# Side-chain changes in a nanobody against an allophanate hydrolase C-terminal domain-containing protein

The target is an allophanate hydrolase C-terminal domain-containing protein: MTDKPEKITVFICGSALRGQPDNQNLQDADFLGAAATAPIYRLHAVKDGWHPGIYEVETGGISIPGELYAMTPEQYEYLKDNEPPHMYPHAVQLGDGGTAIAFLYPKDLIDEYGWPDISTHGGWAAYKAATV

The starting nanobody, numbered sequentially along its chain, is: QVQLVESGGGVVQPGRSLRLSCAASGFTGRVSDMGWYRQAPGKQRELVASIETAFPERNYADSVKGRFTISRDNSKNTMYLQMNSLKPEDTAVYYCARLLYRGLTDEYYPDYWGQGTQVTVSS

The two are predicted to dock like this:
Amino acid sequence: MTDKPEKITVFICGSALRGQPDNQNLQDADFLGAAATAPIYRLHAVKDGWHPGIYEVETGGISIPGELYAMTPEQYEYLKDNEPPHMYPHAVQLGDGGTAIAFLYPKDLIDEYGWPDISTHGGWAAYKAATV
Amino acid sequence: QVQLVESGGGVVQPGRSLRLSCAASGFTGRVSDMGWYRQAPGKQRELVASIETAFPERNYADSVKGRFTISRDNSKNTMYLQMNSLKPEDTAVYYCARLLYRGLTDEYYPDYWGQGTQVTVSS
Repeated sequence: MTDKPEKITVFICGSALRGQPDNQNLQDADFLGAAATAPIYRLHAVKDGWHPGIYEVETGGISIPGELYAMTPEQYEYLKDNEPPHMYPHAVQLGDGGTAIAFLYPKDLIDEYGWPDISTHGGWAAYKAATV
Repeated sequence: QVQLVESGGGVVQPGRSLRLSCAASGFTGRVSDMGWYRQAPGKQRELVASIETAFPERNYADSVKGRFTISRDNSKNTMYLQMNSLKPEDTAVYYCARLLYRGLTDEYYPDYWGQGTQVTVSS
């Protein structure tokens, strides 16, 4: 409890991006800029493109483009409470060597339901723009 | 190769303290969800405490709440278990584990284990 940070750095790569339907879930969080993950992740389209699902891989990963935000604990909890089912918070490695908090999606659900791998589309926004 | 190495076990008198360490190496990510499990003679291995990577949530077995504290030092890639007010029933082999969230069961599941370190609390 005494180690709780004043602000939490969160990486957004899906429906809460600027220009996407859930951006308001970030409330007044401080936009820090565009960013990308280290190339150790895969990106899938969950439930017919309802939301992204990302998970870490040992090989064959890609860098996922997104955005960084600085959040108060209250803003973070609101975002967390409004994530789709089965999204879970986890640290992610950024391409610049830093870390942030992101919401990952369980690989076992992706494997069970066969949600499409969209890692080659250049990110969630590009994927949604390419599909109608 | 993925390795989890426990240390800090030993023999102590009731009411004393021990601090266990778990050094992690070989994972592609820098920080993982982690837990401490224990197995007493003749019993099944049980979760003692866990710590998540994001906004560090900590979970404890009822039998250790208020006495044990889990923590981590990400710069050293090391997790700790501070065990205070030790009781004879805490005697067990303590294992560190990496935890993976499983969506099908909505629970964290150990996918890598350390070798274990013996803790013995005796008068």

All structures and binding outcomes described here are computed predictions, not measurements.

## G103A

As long as G103A is included, the binder is predicted to fall far short of the incumbent, here the starting design. Binder Gly103, in CDR3, hydrogen-bonds through its backbone to target Asp108; with alanine, no reliable complex emerges. The loop may need glycine's conformational freedom or lack room for a methyl group.

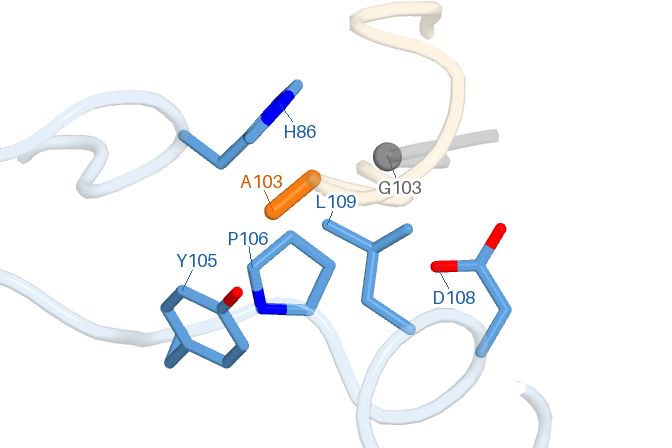
G103A is overlaid on the earlier pose, with the old side chain gray, the new one orange, and target residues including His86 and Asp108 blue. In every panel, a dashed line is a polar contact in that particular model; the text follows the consensus of the predictions, so the two can differ.

## G29A+D33L

Modeling suggests that G29A+D33L greatly loosens binding relative to the incumbent. In the binder's CDR1, Gly29 only grazes target Gln93, and Asp33 target His90, yet the variant cannot be placed with confidence. These slight contacts do not explain the loss, and neither change can be blamed individually.

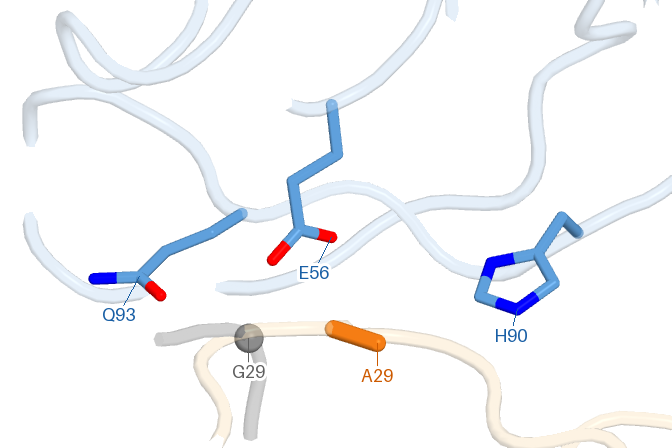
G29A is overlaid on the earlier pose near target Glu56, His90 and Gln93.

## G29F

G29F enters as a predicted improvement and becomes the incumbent. Binder Gly29 brushes target Gln93, while phenylalanine finds no stable partner. Nearby, however, binder Val31 now packs against target strand residues Ala91, Val92 and Gln93, although binder Thr53 and Ala54 lose their packing with target His90 and Ile101, respectively. The benefit may be indirect, with removal of a flexible glycine settling CDR1.

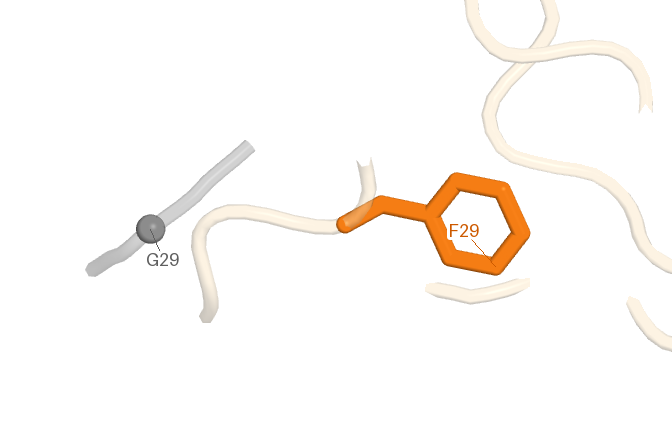
G29F is shown with the old binder overlaid on the new pose and no target residue close enough to draw.

## T53V

With T53V, the binder is expected to underperform the incumbent badly. Binder Thr53, in CDR2, rests against target Ala91 and hydrogen-bonds to its backbone. Valine has nearly the same shape but gives no dependable pose, which points to the missing hydroxyl.

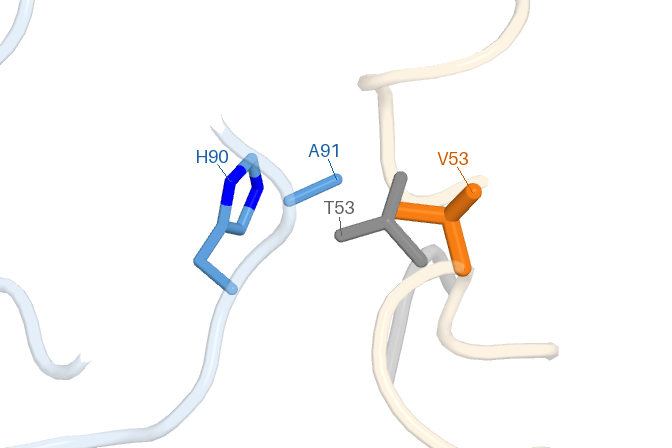
T53V appears beside target His90 and Ala91.

## Y108H

The modeled complex suggests that Y108H binds far more loosely than the incumbent. Binder Tyr108, in CDR3, lightly touches target Tyr88, whereas histidine holds no lasting contact. The pose shifts, separating binder Val31 from target Val92 and binder Leu104 from target Leu109. The tyrosine may therefore support the loop's shape.

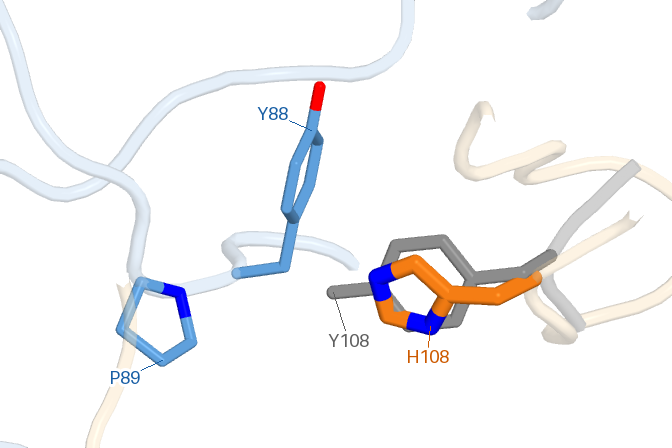
Y108H appears with target Tyr88 and Pro89.

## R102H

R102H registers as a large predicted regression from the incumbent. Binder Arg102, in CDR3, lies against target Asp108, its salt-bridge partner in the starting design. Histidine leaves the pose unresolved, perhaps because a shorter, mostly neutral side chain poorly complements this acidic helix residue.

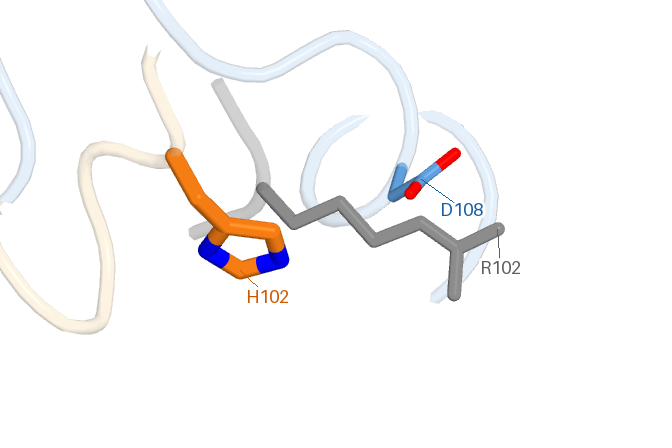
R102H appears next to target Asp108.

## Y101Q

A binder carrying Y101Q is predicted to trail the incumbent by a wide margin. Its CDR3 residue Tyr101 packs against target Tyr88 and Pro106, and no convincing complex forms with glutamine. A flexible amide probably cannot replace the broad aromatic face that these rings meet.

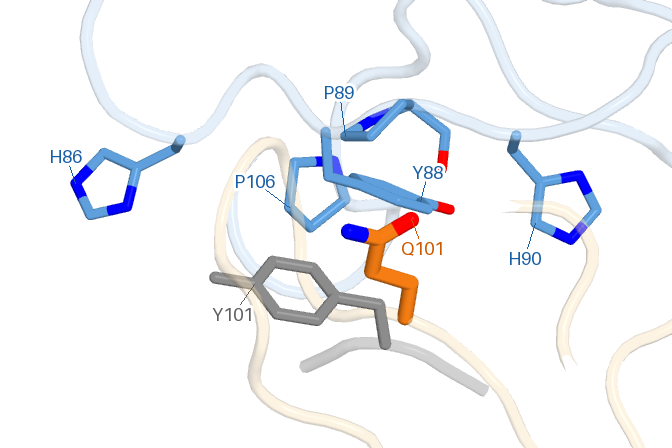
Y101Q is overlaid on the earlier pose among target residues including Tyr88 and Pro106.

## R30I

The modeled complex suggests that R30I tightens binding over the incumbent, and the change is carried forward. In CDR1, binder Arg30 packs against target Thr99 and hydrogen-bonds to the backbone of target Gly97. Isoleucine keeps only the packing, and binder Asp111 now approaches the like-charged target Glu58. The contacts do not explain the gain, though a less flexible side chain may cost less to immobilize.

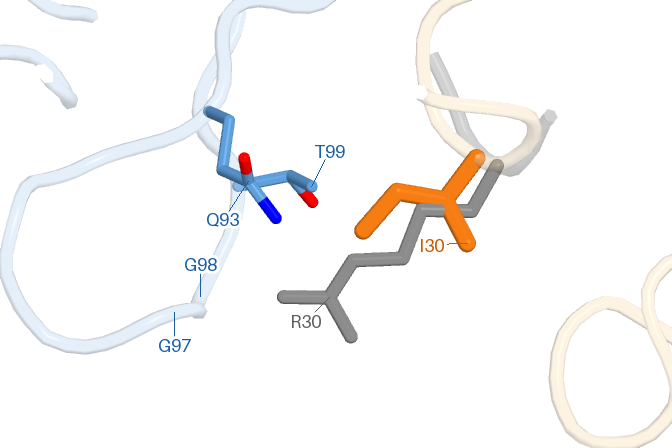
R30I appears with target Gln93, Gly97, Gly98 and Thr99.

## T53I

T53I marks a steep computed decline from the incumbent. Binder Thr53 here hydrogen-bonds to both target His90 and the Ala91 backbone. Isoleucine's side chain can make neither bond, and the variant has no trustworthy pose. Together with T53V, this suggests that hydrophobic bulk cannot replace the hydroxyl.

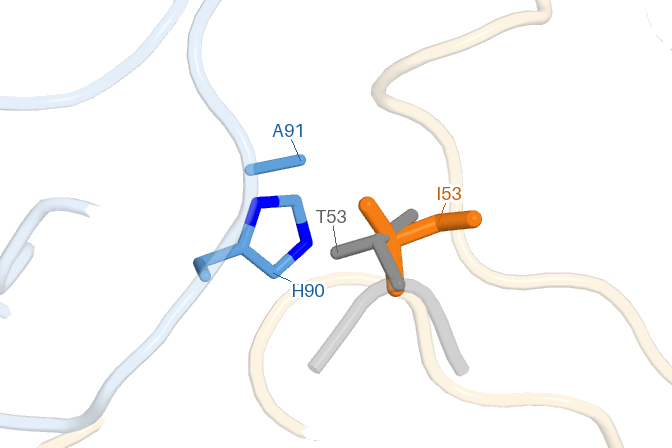
T53I is overlaid on the earlier pose beside target His90 and Ala91.

## G103R

As long as G103R is present, predicted binding is far weaker than the incumbent's. The backbone bond from binder Gly103 to target Asp108 gives way to an uncertain pose. Although arginine could in principle pair with aspartate, it fares poorly just as alanine does, implying a constraint of space or backbone geometry.

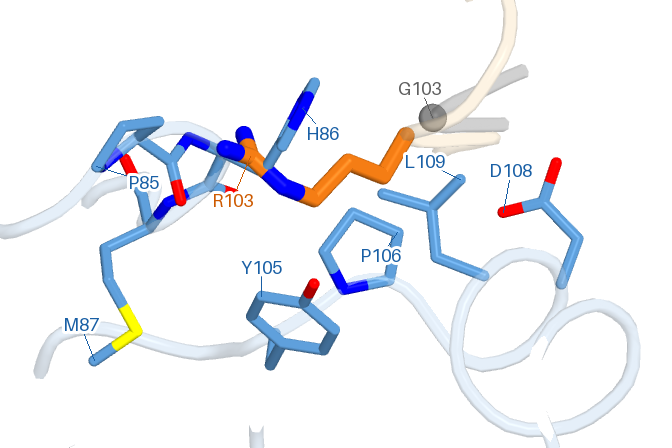
G103R is overlaid on the earlier pose among target residues including His86, Pro106 and Asp108.

## R98K+L104F

The model indicates that R98K+L104F strengthens binding, making this CDR3 variant the incumbent. Binder Lys98 loses arginine's salt bridge to target Glu58. Binder Phe104 retains leucine's backbone bond to target Asp108 and its packing against helix residues Asp108, Leu109 and Glu112, perhaps covering them more fully.

Elsewhere, binder Asp106 and the Gly103 backbone gain hydrogen bonds to target His86, and binder Tyr112 gains one to target Glu58. Binder Asp111 no longer sits near that glutamate, while binder Arg102 loses its packing with target Asp108. The new network may outweigh the losses, but neither change can be credited alone.

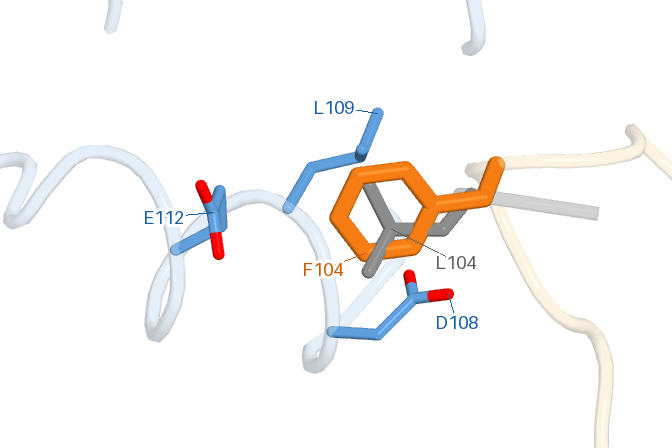
L104F appears against target Asp108, Leu109 and Glu112.

## V31T+F104L

V31T+F104L is a major predicted regression from the incumbent. The binder adopts a different pose. Its residue 31 leaves target Ala91, Val92 and Gln93 for Leu94 and a backbone-to-backbone bond with Thr99, while its residue 104 leaves the target helix for Glu56 and Glu58. Since earlier incumbents tolerate Leu104, the polar Thr31 is the likelier cause, although it is not tested alone.

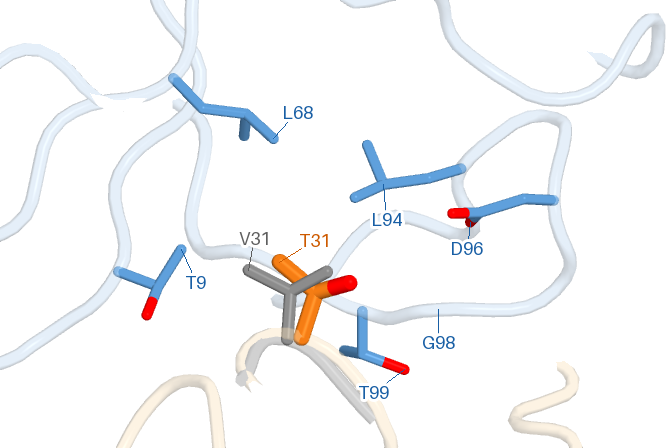
V31T is shown with the old binder overlaid on the new pose, near target residues including Leu94 and Thr99.

## D106H

With D106H included, the binder is expected to lag far behind the incumbent. Binder Asp106, in CDR3, hydrogen-bonds to target His86, which the new histidine scarcely reaches. As the pose shifts, binder Gly103 also loses its bond to that residue, and binder Ala54 and Phe55 part from target Pro89 and Ile8. The carboxylate seems to help hold the binder's orientation.

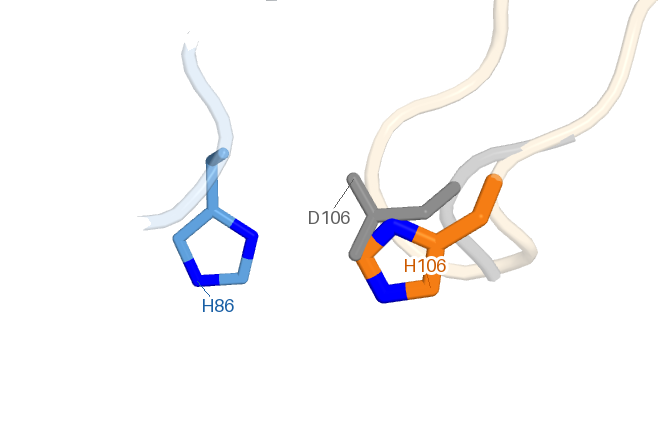
D106H appears beside target His86.

## V31H

Modeling suggests that V31H sharply weakens binding versus the incumbent. Binder Val31 fits against target Ala91, Val92 and Gln93, whereas histidine yields no credible placement. As with V31T+F104L, the result is consistent with this strand preferring a compact, nonpolar partner.

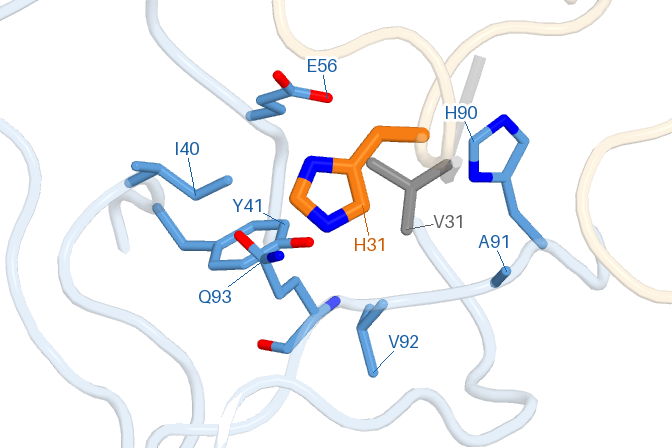
V31H is overlaid on the earlier pose among target residues including Ala91, Val92 and Gln93.

## Y101L+G103P

Y101L+G103P represents a large computed setback from the incumbent. Binder Tyr101 packs with target Tyr88 and Pro106, and the binder's Gly103 backbone bonds to target His86 and Asp108; the variant has no well-defined pose. Leucine removes the aromatic ring, while proline restricts the backbone and removes its amide hydrogen. Either could be responsible.

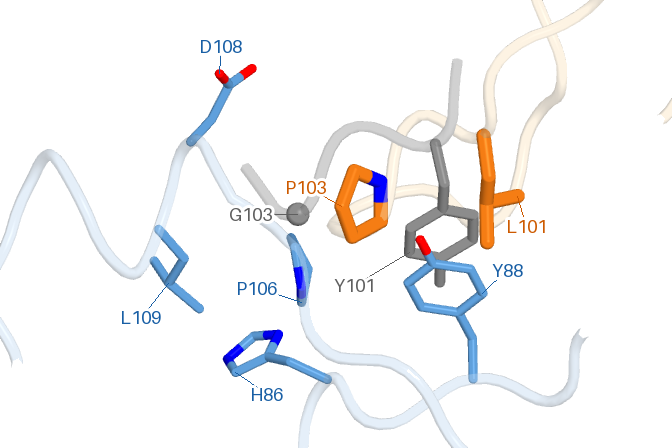
Y101L+G103P appears with target His86, Tyr88, Pro106, Asp108 and Leu109.

## R102A

As long as it carries R102A, the binder is predicted to perform far below the incumbent. Binder Arg102 now only skims target Pro106 and Asp108, so direct contacts do not explain why alanine leaves the complex unresolved. Given the similar result with histidine, arginine may provide longer-range attraction or loop support.

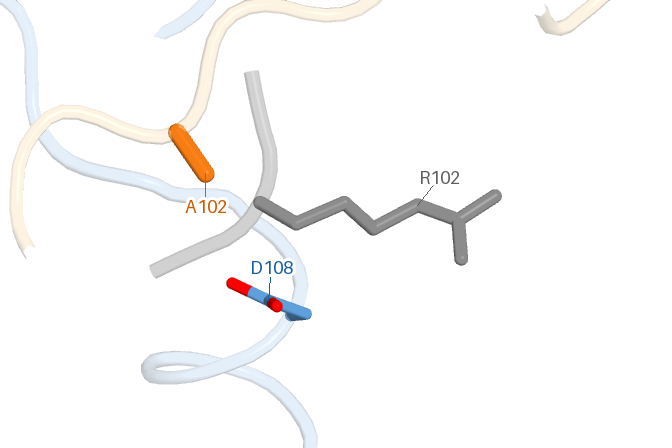
R102A is overlaid on the earlier pose next to target Asp108.

## G29F+R30I+R98K+L104F

The best design overall carries G29F+R30I+R98K+L104F. It has a confidently modeled interface and is predicted to bind far better than the starting nanobody.

Its sequence is: QVQLVESGGGVVQPGRSLRLSCAASGFTFIVSDMGWYRQAPGKQRELVASIETAFPERNYADSVKGRFTISRDNSKNTMYLQMNSLKPEDTAVYYCAKLLYRGFTDEYYPDYWGQGTQVTVSS

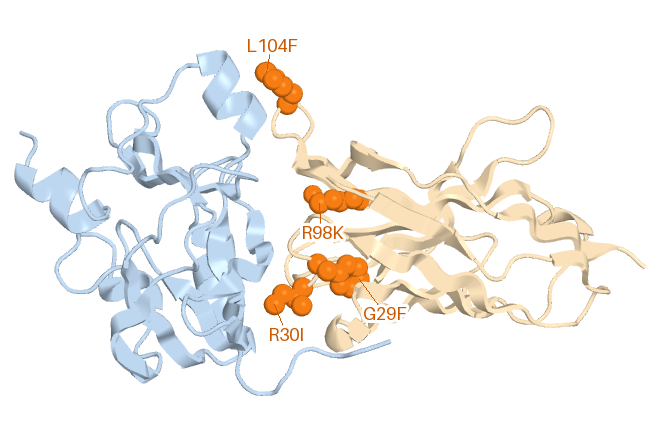
The final complex shows the target in pale blue and the binder in pale orange, with side chains that differ from the start as orange spheres.

The predictions favor a binder that engages this target through all three loops. Along the target's strands, they favor binder Ile30 against Thr99, a small nonpolar Val31 against Ala91 to Gln93, and a Thr53 hydroxyl for the Ala91 backbone. Binder Phe29 appears to help indirectly.

In CDR3, they favor aromatic Tyr101 against target Tyr88 and Pro106, Gly103 for backbone bonds to target His86 and Asp108, and the Asp106 carboxylate for target His86. A hydrophobic residue at binder position 104 covers the target helix, with phenylalanine favored in combination with Lys98.

They disfavor polar or bulky replacements at binder position 31 and any side chain at 103, as well as loss of the hydroxyl at 53, the ring at 101 or the carboxylate at 106. They also favor retaining binder Arg102 and Tyr108, whose sparse contacts understate the predicted cost of replacing them.